# Minibinder design against a staphylococcal TIGR01741 family protein

The target is a TIGR01741 family protein from Staphylococcus, possibly a single domain of it, and the binder has 78 residues.

Target sequence: MSFESKLNKQYNKIANHVSDMIPGPWEKVYLVAYMKGYASQVIFFFTVPQKDELYYSEHIPKDFGVSRDKYGQRVFRLCDLFDDLNAIFVKYGQEQFGTCEFDFTIEGNLNVSFEYIDWKASNFSPSEKFDYYRYKKFGILPKFQYQIDDLHVVEKYVKENQGK

Starting binder: MPIRVWDRETGDLVTEIEAEDPDLEDADTMEEIIAAIAAYLDDPDITVLIQYFPGGAELVVTTADGDEREFDVLIRPR

The site is a patch of helices and loops around target N123–E128 and Y146–D150. At the start, binder W6, D72 and L74 gather around target Y146, while binder F53 and P54 rest on target S125 and N123. Binder R76 forms a salt bridge with target E128, and binder R78 with both E128 and D150.

Every structure and outcome here is computed, and nothing has been measured in a lab. All substitutions are in the binder, and each variant is compared with the working design, the best one so far.

## 1. F53→A and G55→A

F53, on strand 3, packs against target S125, and G55, in the following loop, grazes target N123. Predicted affinity increases with the two alanines, and this becomes the working design.

A53 only brushes target Y38, N123 and F124, A55 stays lightly on N123, and binder D72 gains a hydrogen bond to target S127. That bond or a stiffer loop may explain the gain, but neither substitution is tested alone.

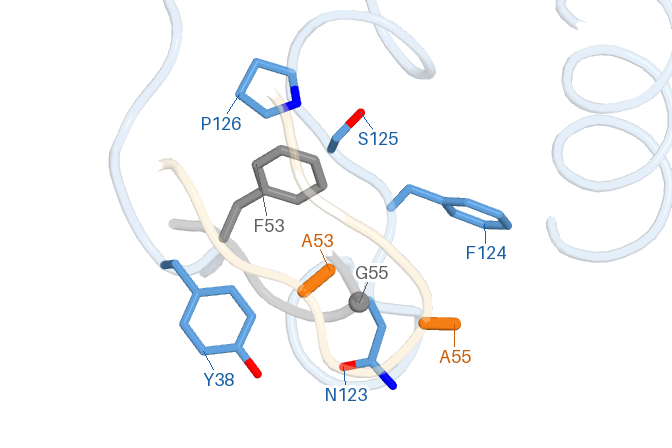
F53→A and G55→A near target Y38 and N123–P126, with old side chains gray, new ones orange and target residues blue. Dashes in these pictures mark polar contacts in a single prediction; the description keeps to bonds found in a majority of the models.

## 2. E58→L and D72→Q

E58, on strand 4, lies lightly against target P126 and S127. D72, on strand 5, hydrogen-bonds to target S127 and Y146 and packs on the tyrosine. Predicted affinity decreases sharply, and the pair is dropped.

The binder can no longer be placed reliably. Both carboxylates near S127 are gone, which plausibly costs it a polar anchor.

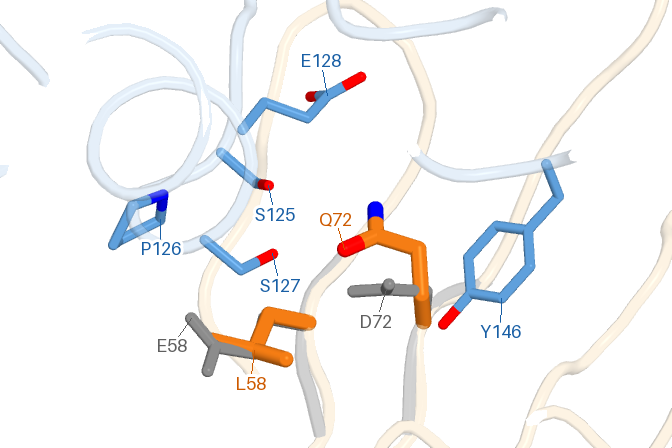
D72→Q and E58→L laid onto the earlier design's pose, beside target S125–E128 and Y146.

## 3. W6→I and T10→D

W6, on strand 1, packs against target Y146, while loop residue T10 skims target F144. These substitutions are expected to hurt badly and are not kept.

No dependable pose emerges. Isoleucine lacks the broad ring that tryptophan offers Y146, though a new charge near F144 could also contribute.

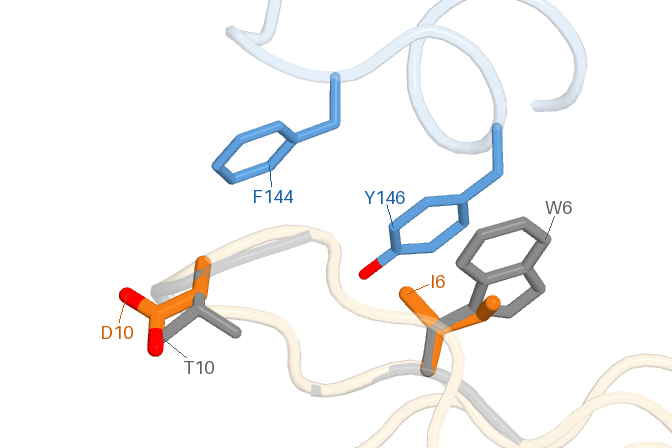
W6→I and T10→D overlaid on the earlier design's pose, with target F144 and Y146.

## 4. Q51→N, A53→F, E58→D and L74→K

Q51 and E58 graze target P126, with E58 also near S127. A53 brushes target Y38, N123 and F124, and L74 packs on target Y146. Predicted affinity increases, and all four substitutions enter the working design.

K74 keeps the Y146 packing and adds salt bridges to target E128 and D150, as suits a long carbon chain with a charged tip. D58 hydrogen-bonds to both the side chain and backbone of target S127. The restored F53 covers target Y38, S125 and P126, while N51 stays marginal. Elsewhere, binder E68 pairs with target R68, and binder R78 with target D150. The added polar contacts probably help, but the credit belongs to the set.

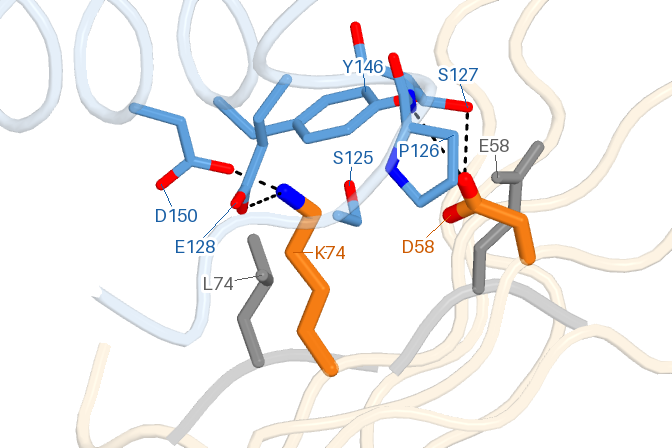
L74→K and E58→D beside target S125–E128, Y146 and D150.

## 5. R8→Y and K74→Y

Loop residue R8 packs on target S127 and forms a salt bridge with target D131. K74 bridges target E128 and D150 and rests on Y146. With two tyrosines, predicted affinity decreases steeply, so the working design stands.

The placement becomes uncertain. Tyrosine cannot replace either positive charge, which likely matters on such an acidic surface.

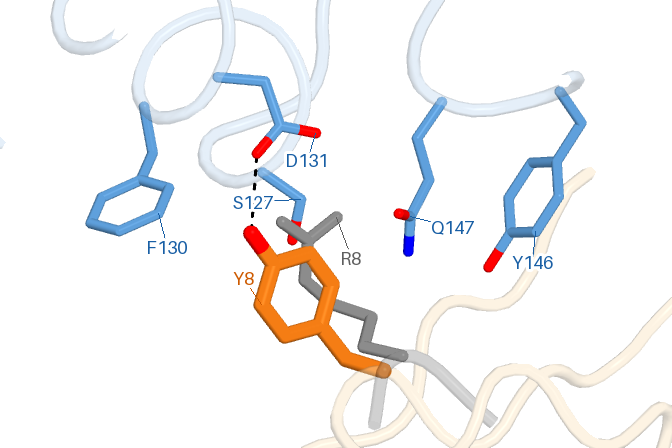
R8→Y near target S127, F130, D131, Y146 and Q147.

## 6. D7→Q and E9→D

D7 makes only glancing contact with target Y146, as does E9 with target F144. The pair is expected to help and is carried forward.

The new residues touch the same partners just as lightly. Binder P54 loses packing on target Y38, and binder R78 loses its bridge to target D150, so the contacts do not explain the gain. One less negative charge near an acidic site is a possible reason.

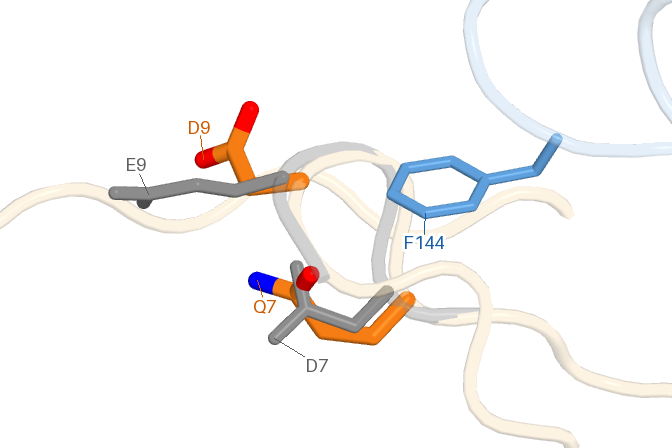
D7→Q and E9→D near target F144.

## 7. Y52→R

Y52, on strand 3, has no consistent contact with the target. Predicted affinity is essentially unchanged, and the working design keeps its tyrosine.

The arginine finds no steady partner either, suggesting that extra positive charge does little here.

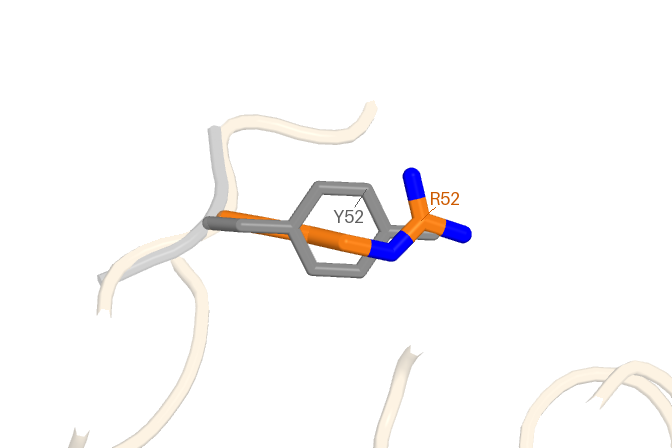
Y52→R, with no target residue close enough to draw.

## 8. N51→D, D58→E, K74→L and R76→I

N51 grazes target P126, and D58 hydrogen-bonds to target S127. K74 and R76 both pair with target E128 and D150, and K74 also packs on Y146 and D150. This combination is expected to hurt severely and is discarded.

No trustworthy pose remains. E58 and L74 were both tolerated in earlier working designs, so the likelier problem is stripping both positive charges from the acidic pair at once, perhaps compounded by the new acid at 51.

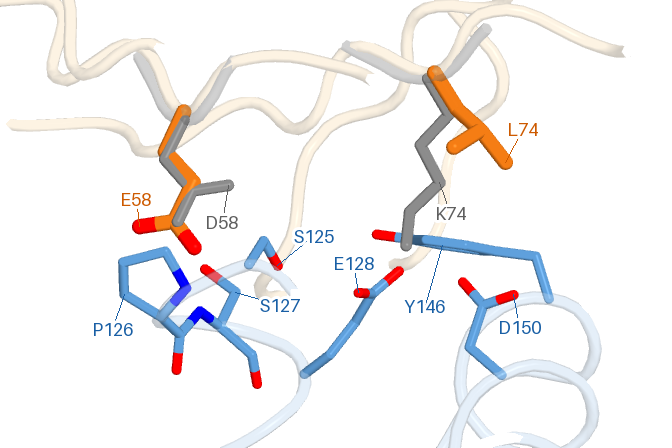
K74→L and D58→E laid onto the earlier design's pose, near target S125–E128, Y146 and D150.

## 9. W6→Y and Q7→S

W6 packs on target Y146, which Q7 only skims. Predicted affinity decreases, and neither substitution is retained.

Y6 still packs on Y146 and S7 still skims it, while packing on target N123 passes from binder P54 to A55. The smaller ring may cover Y146 less well, but the contacts show no clear cause.

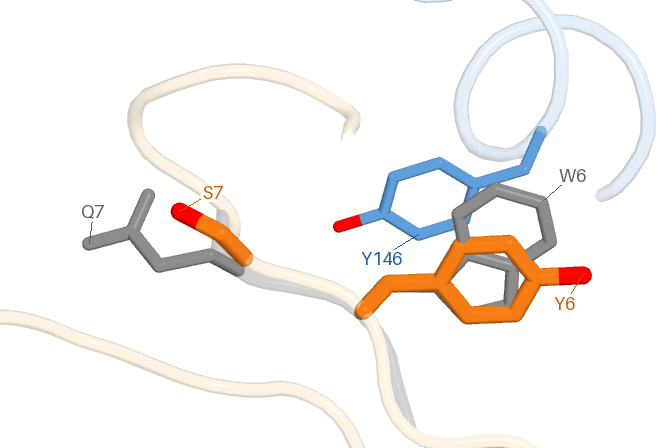
W6→Y and Q7→S beside target Y146.

## 10. P2→V

P2 sits at the start of strand 1, without a lasting target contact. Valine here is expected to help, and it joins the working design.

V2 also makes no steady contact. Valine favors β-strands and restores a backbone NH, so the benefit may come through the binder's own fold.

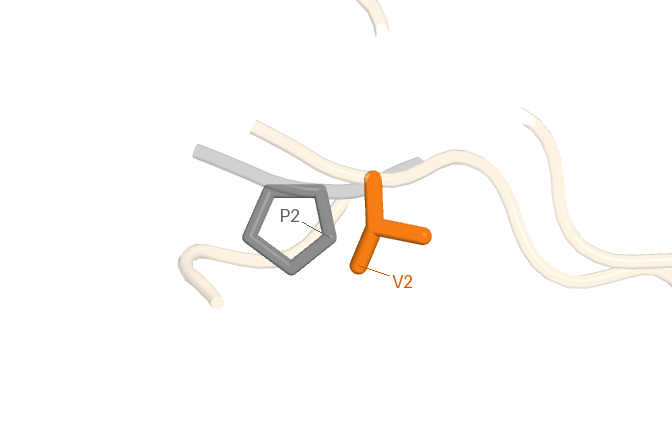
P2→V, with no target residue near enough to show.

## 11. D9→G and R76→Q

D9 brushes target F144, and R76 forms salt bridges with target E128 and D150. Predicted affinity decreases, leaving the working design as it is.

G9 still brushes F144, but Q76 has no stable partner, and binder D72 loses its hydrogen bond to target S127. The missing salt bridges are the likeliest cause, although glycine may also loosen the loop.

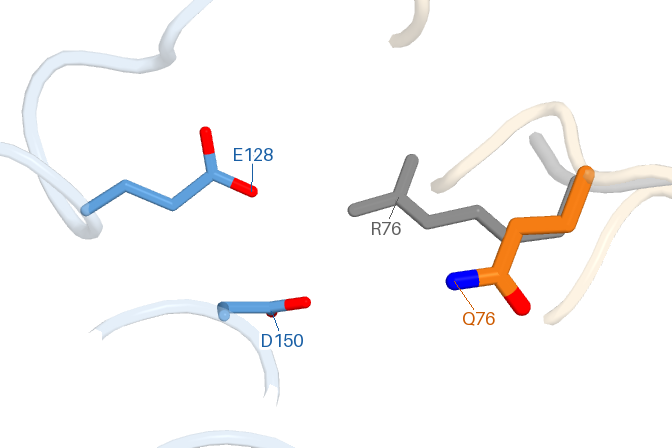
R76→Q opposite target E128 and D150.

## 12. R8→T and N51→P

R8 pairs with target D131 and makes a backbone hydrogen bond with target Q147, while N51 lies lightly on target P126. The substitutions are expected to hurt and are set aside.

The binder shifts. T8 merely grazes target F144 and Y146, P51 packs on target F76, and binder P54 leaves target N123. Binder D58 gains contacts with target S125 and S127, and binder K74 packs on target E128. These apparently fail to offset losing the arginine, placing proline in a strand, or both.

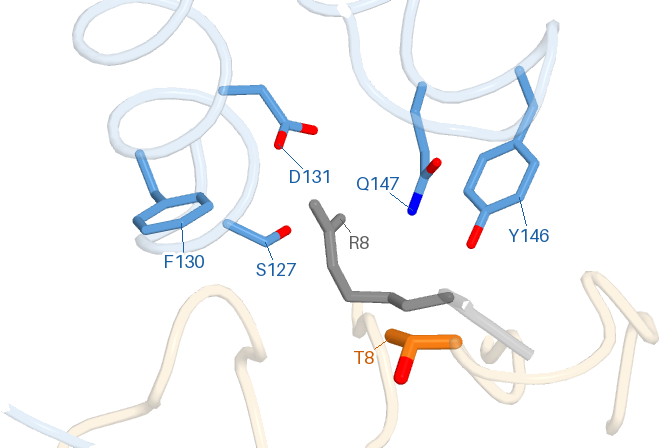
R8→T near target S127, F130, D131, Y146 and Q147.

## 13. Y40→Q

Y40, in helix 1, makes no persistent contact with the target. Predicted affinity increases with glutamine, which is adopted into the working design.

Q40 has no steady partner either, so the contacts offer no explanation. Glutamine suits helices and may act indirectly through the fold.

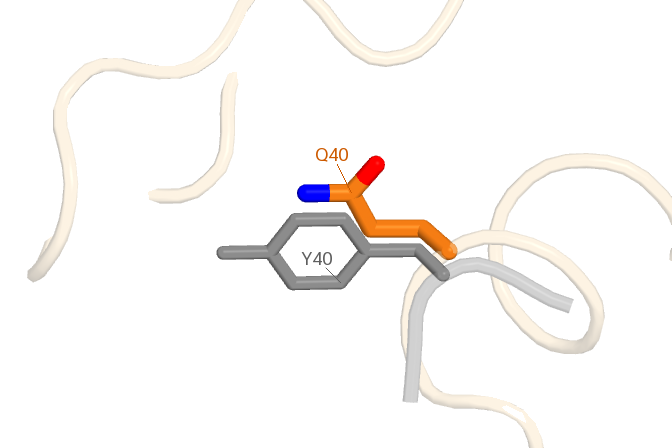
Y40→Q, with no target residue within drawing range.

## 14. W6→Y, D58→E, D67→T and E68→S

W6 packs on target Y146, and D58 hydrogen-bonds to target S127. On strand 5, D67 has no regular partner, and binder E68 pairs with target R68. Together the four are expected to hurt, and none is kept.

Y6 holds on to Y146, and E58 keeps the S127 bonds while adding one to target S125. T67 and S68 make no steady contacts, so the bridge to target R68 disappears. Binder R8 also loses its hold on target S127 and D131. The two lost salt bridges could account for the result, as could the smaller ring at 6.

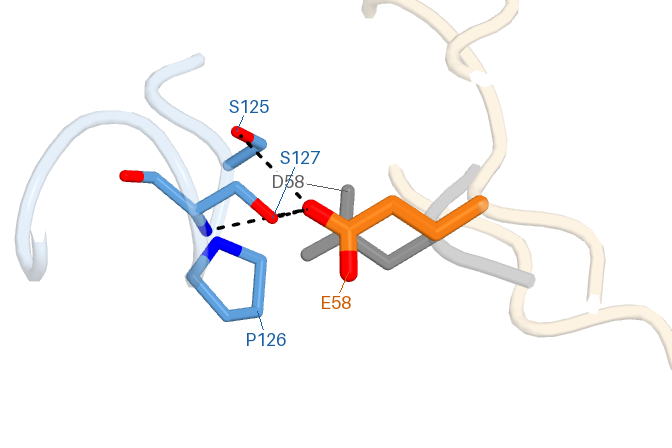
D58→E beside target S125, P126 and S127.

## 15. D67→N

D67 has no sustained target contact. Predicted affinity holds about level, and the aspartate stays.

N67 forms no lasting contact either, suggesting that this charge matters little.

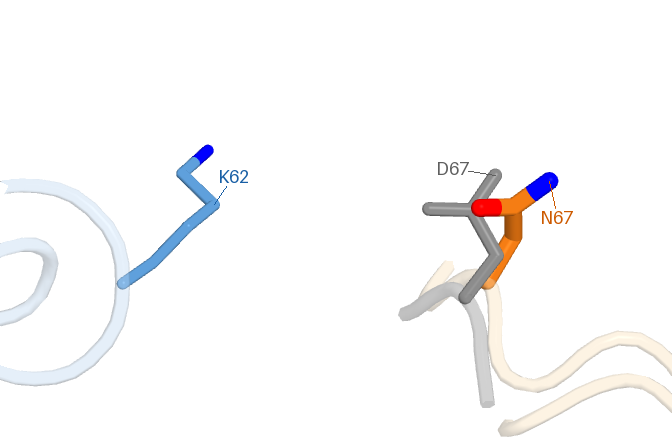
D67→N near target K62.

## The final design and what the target favors

Variant 13 is the best overall, with a confidently modelled interface and far higher predicted affinity than the start. It carries P2→V, D7→Q, E9→D, Y40→Q, Q51→N, G55→A, E58→D and L74→K.

Final binder: MVIRVWQRDTGDLVTEIEAEDPDLEDADTMEEIIAAIAAQLDDPDITVLINYFPAGADLVVTTADGDEREFDVKIRPR

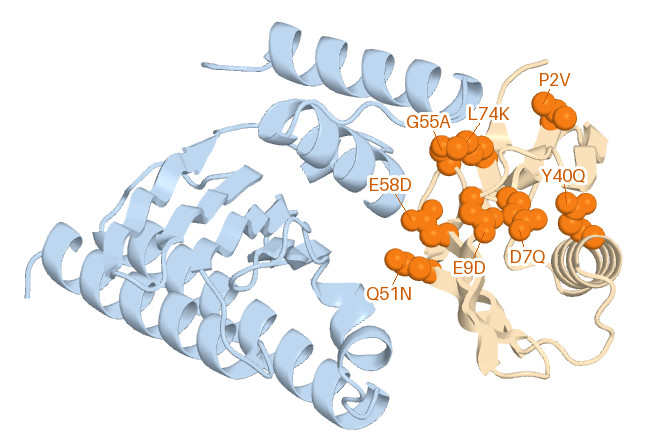
The final complex, with the target pale blue, the binder pale orange and side chains that differ from the start as orange spheres.

The predictions favor long, positively charged side chains facing the target's acids: binder K74 and R76 against E128 and D150, and binder R8 against D131. Target Y146 is best served by tryptophan at binder position 6, supported by binder D72 and the stem of K74. Target S127 suits short hydrogen-bond acceptors, supplied by binder D58 and D72.

At the edges, binder E68 pairs with target R68, and binder F53, P54 and A55 cover target N123, S125 and P126, although an earlier design tolerates alanine at 53. Away from the interface, valine at 2 and glutamine at 40 are each expected to help.

The predictions argue against neutralizing binder positions 8, 74 or 76, shrinking W6, or removing the acids at 58 and 72 together. These warnings all come from combined substitutions, so the cost of each single change remains an inference.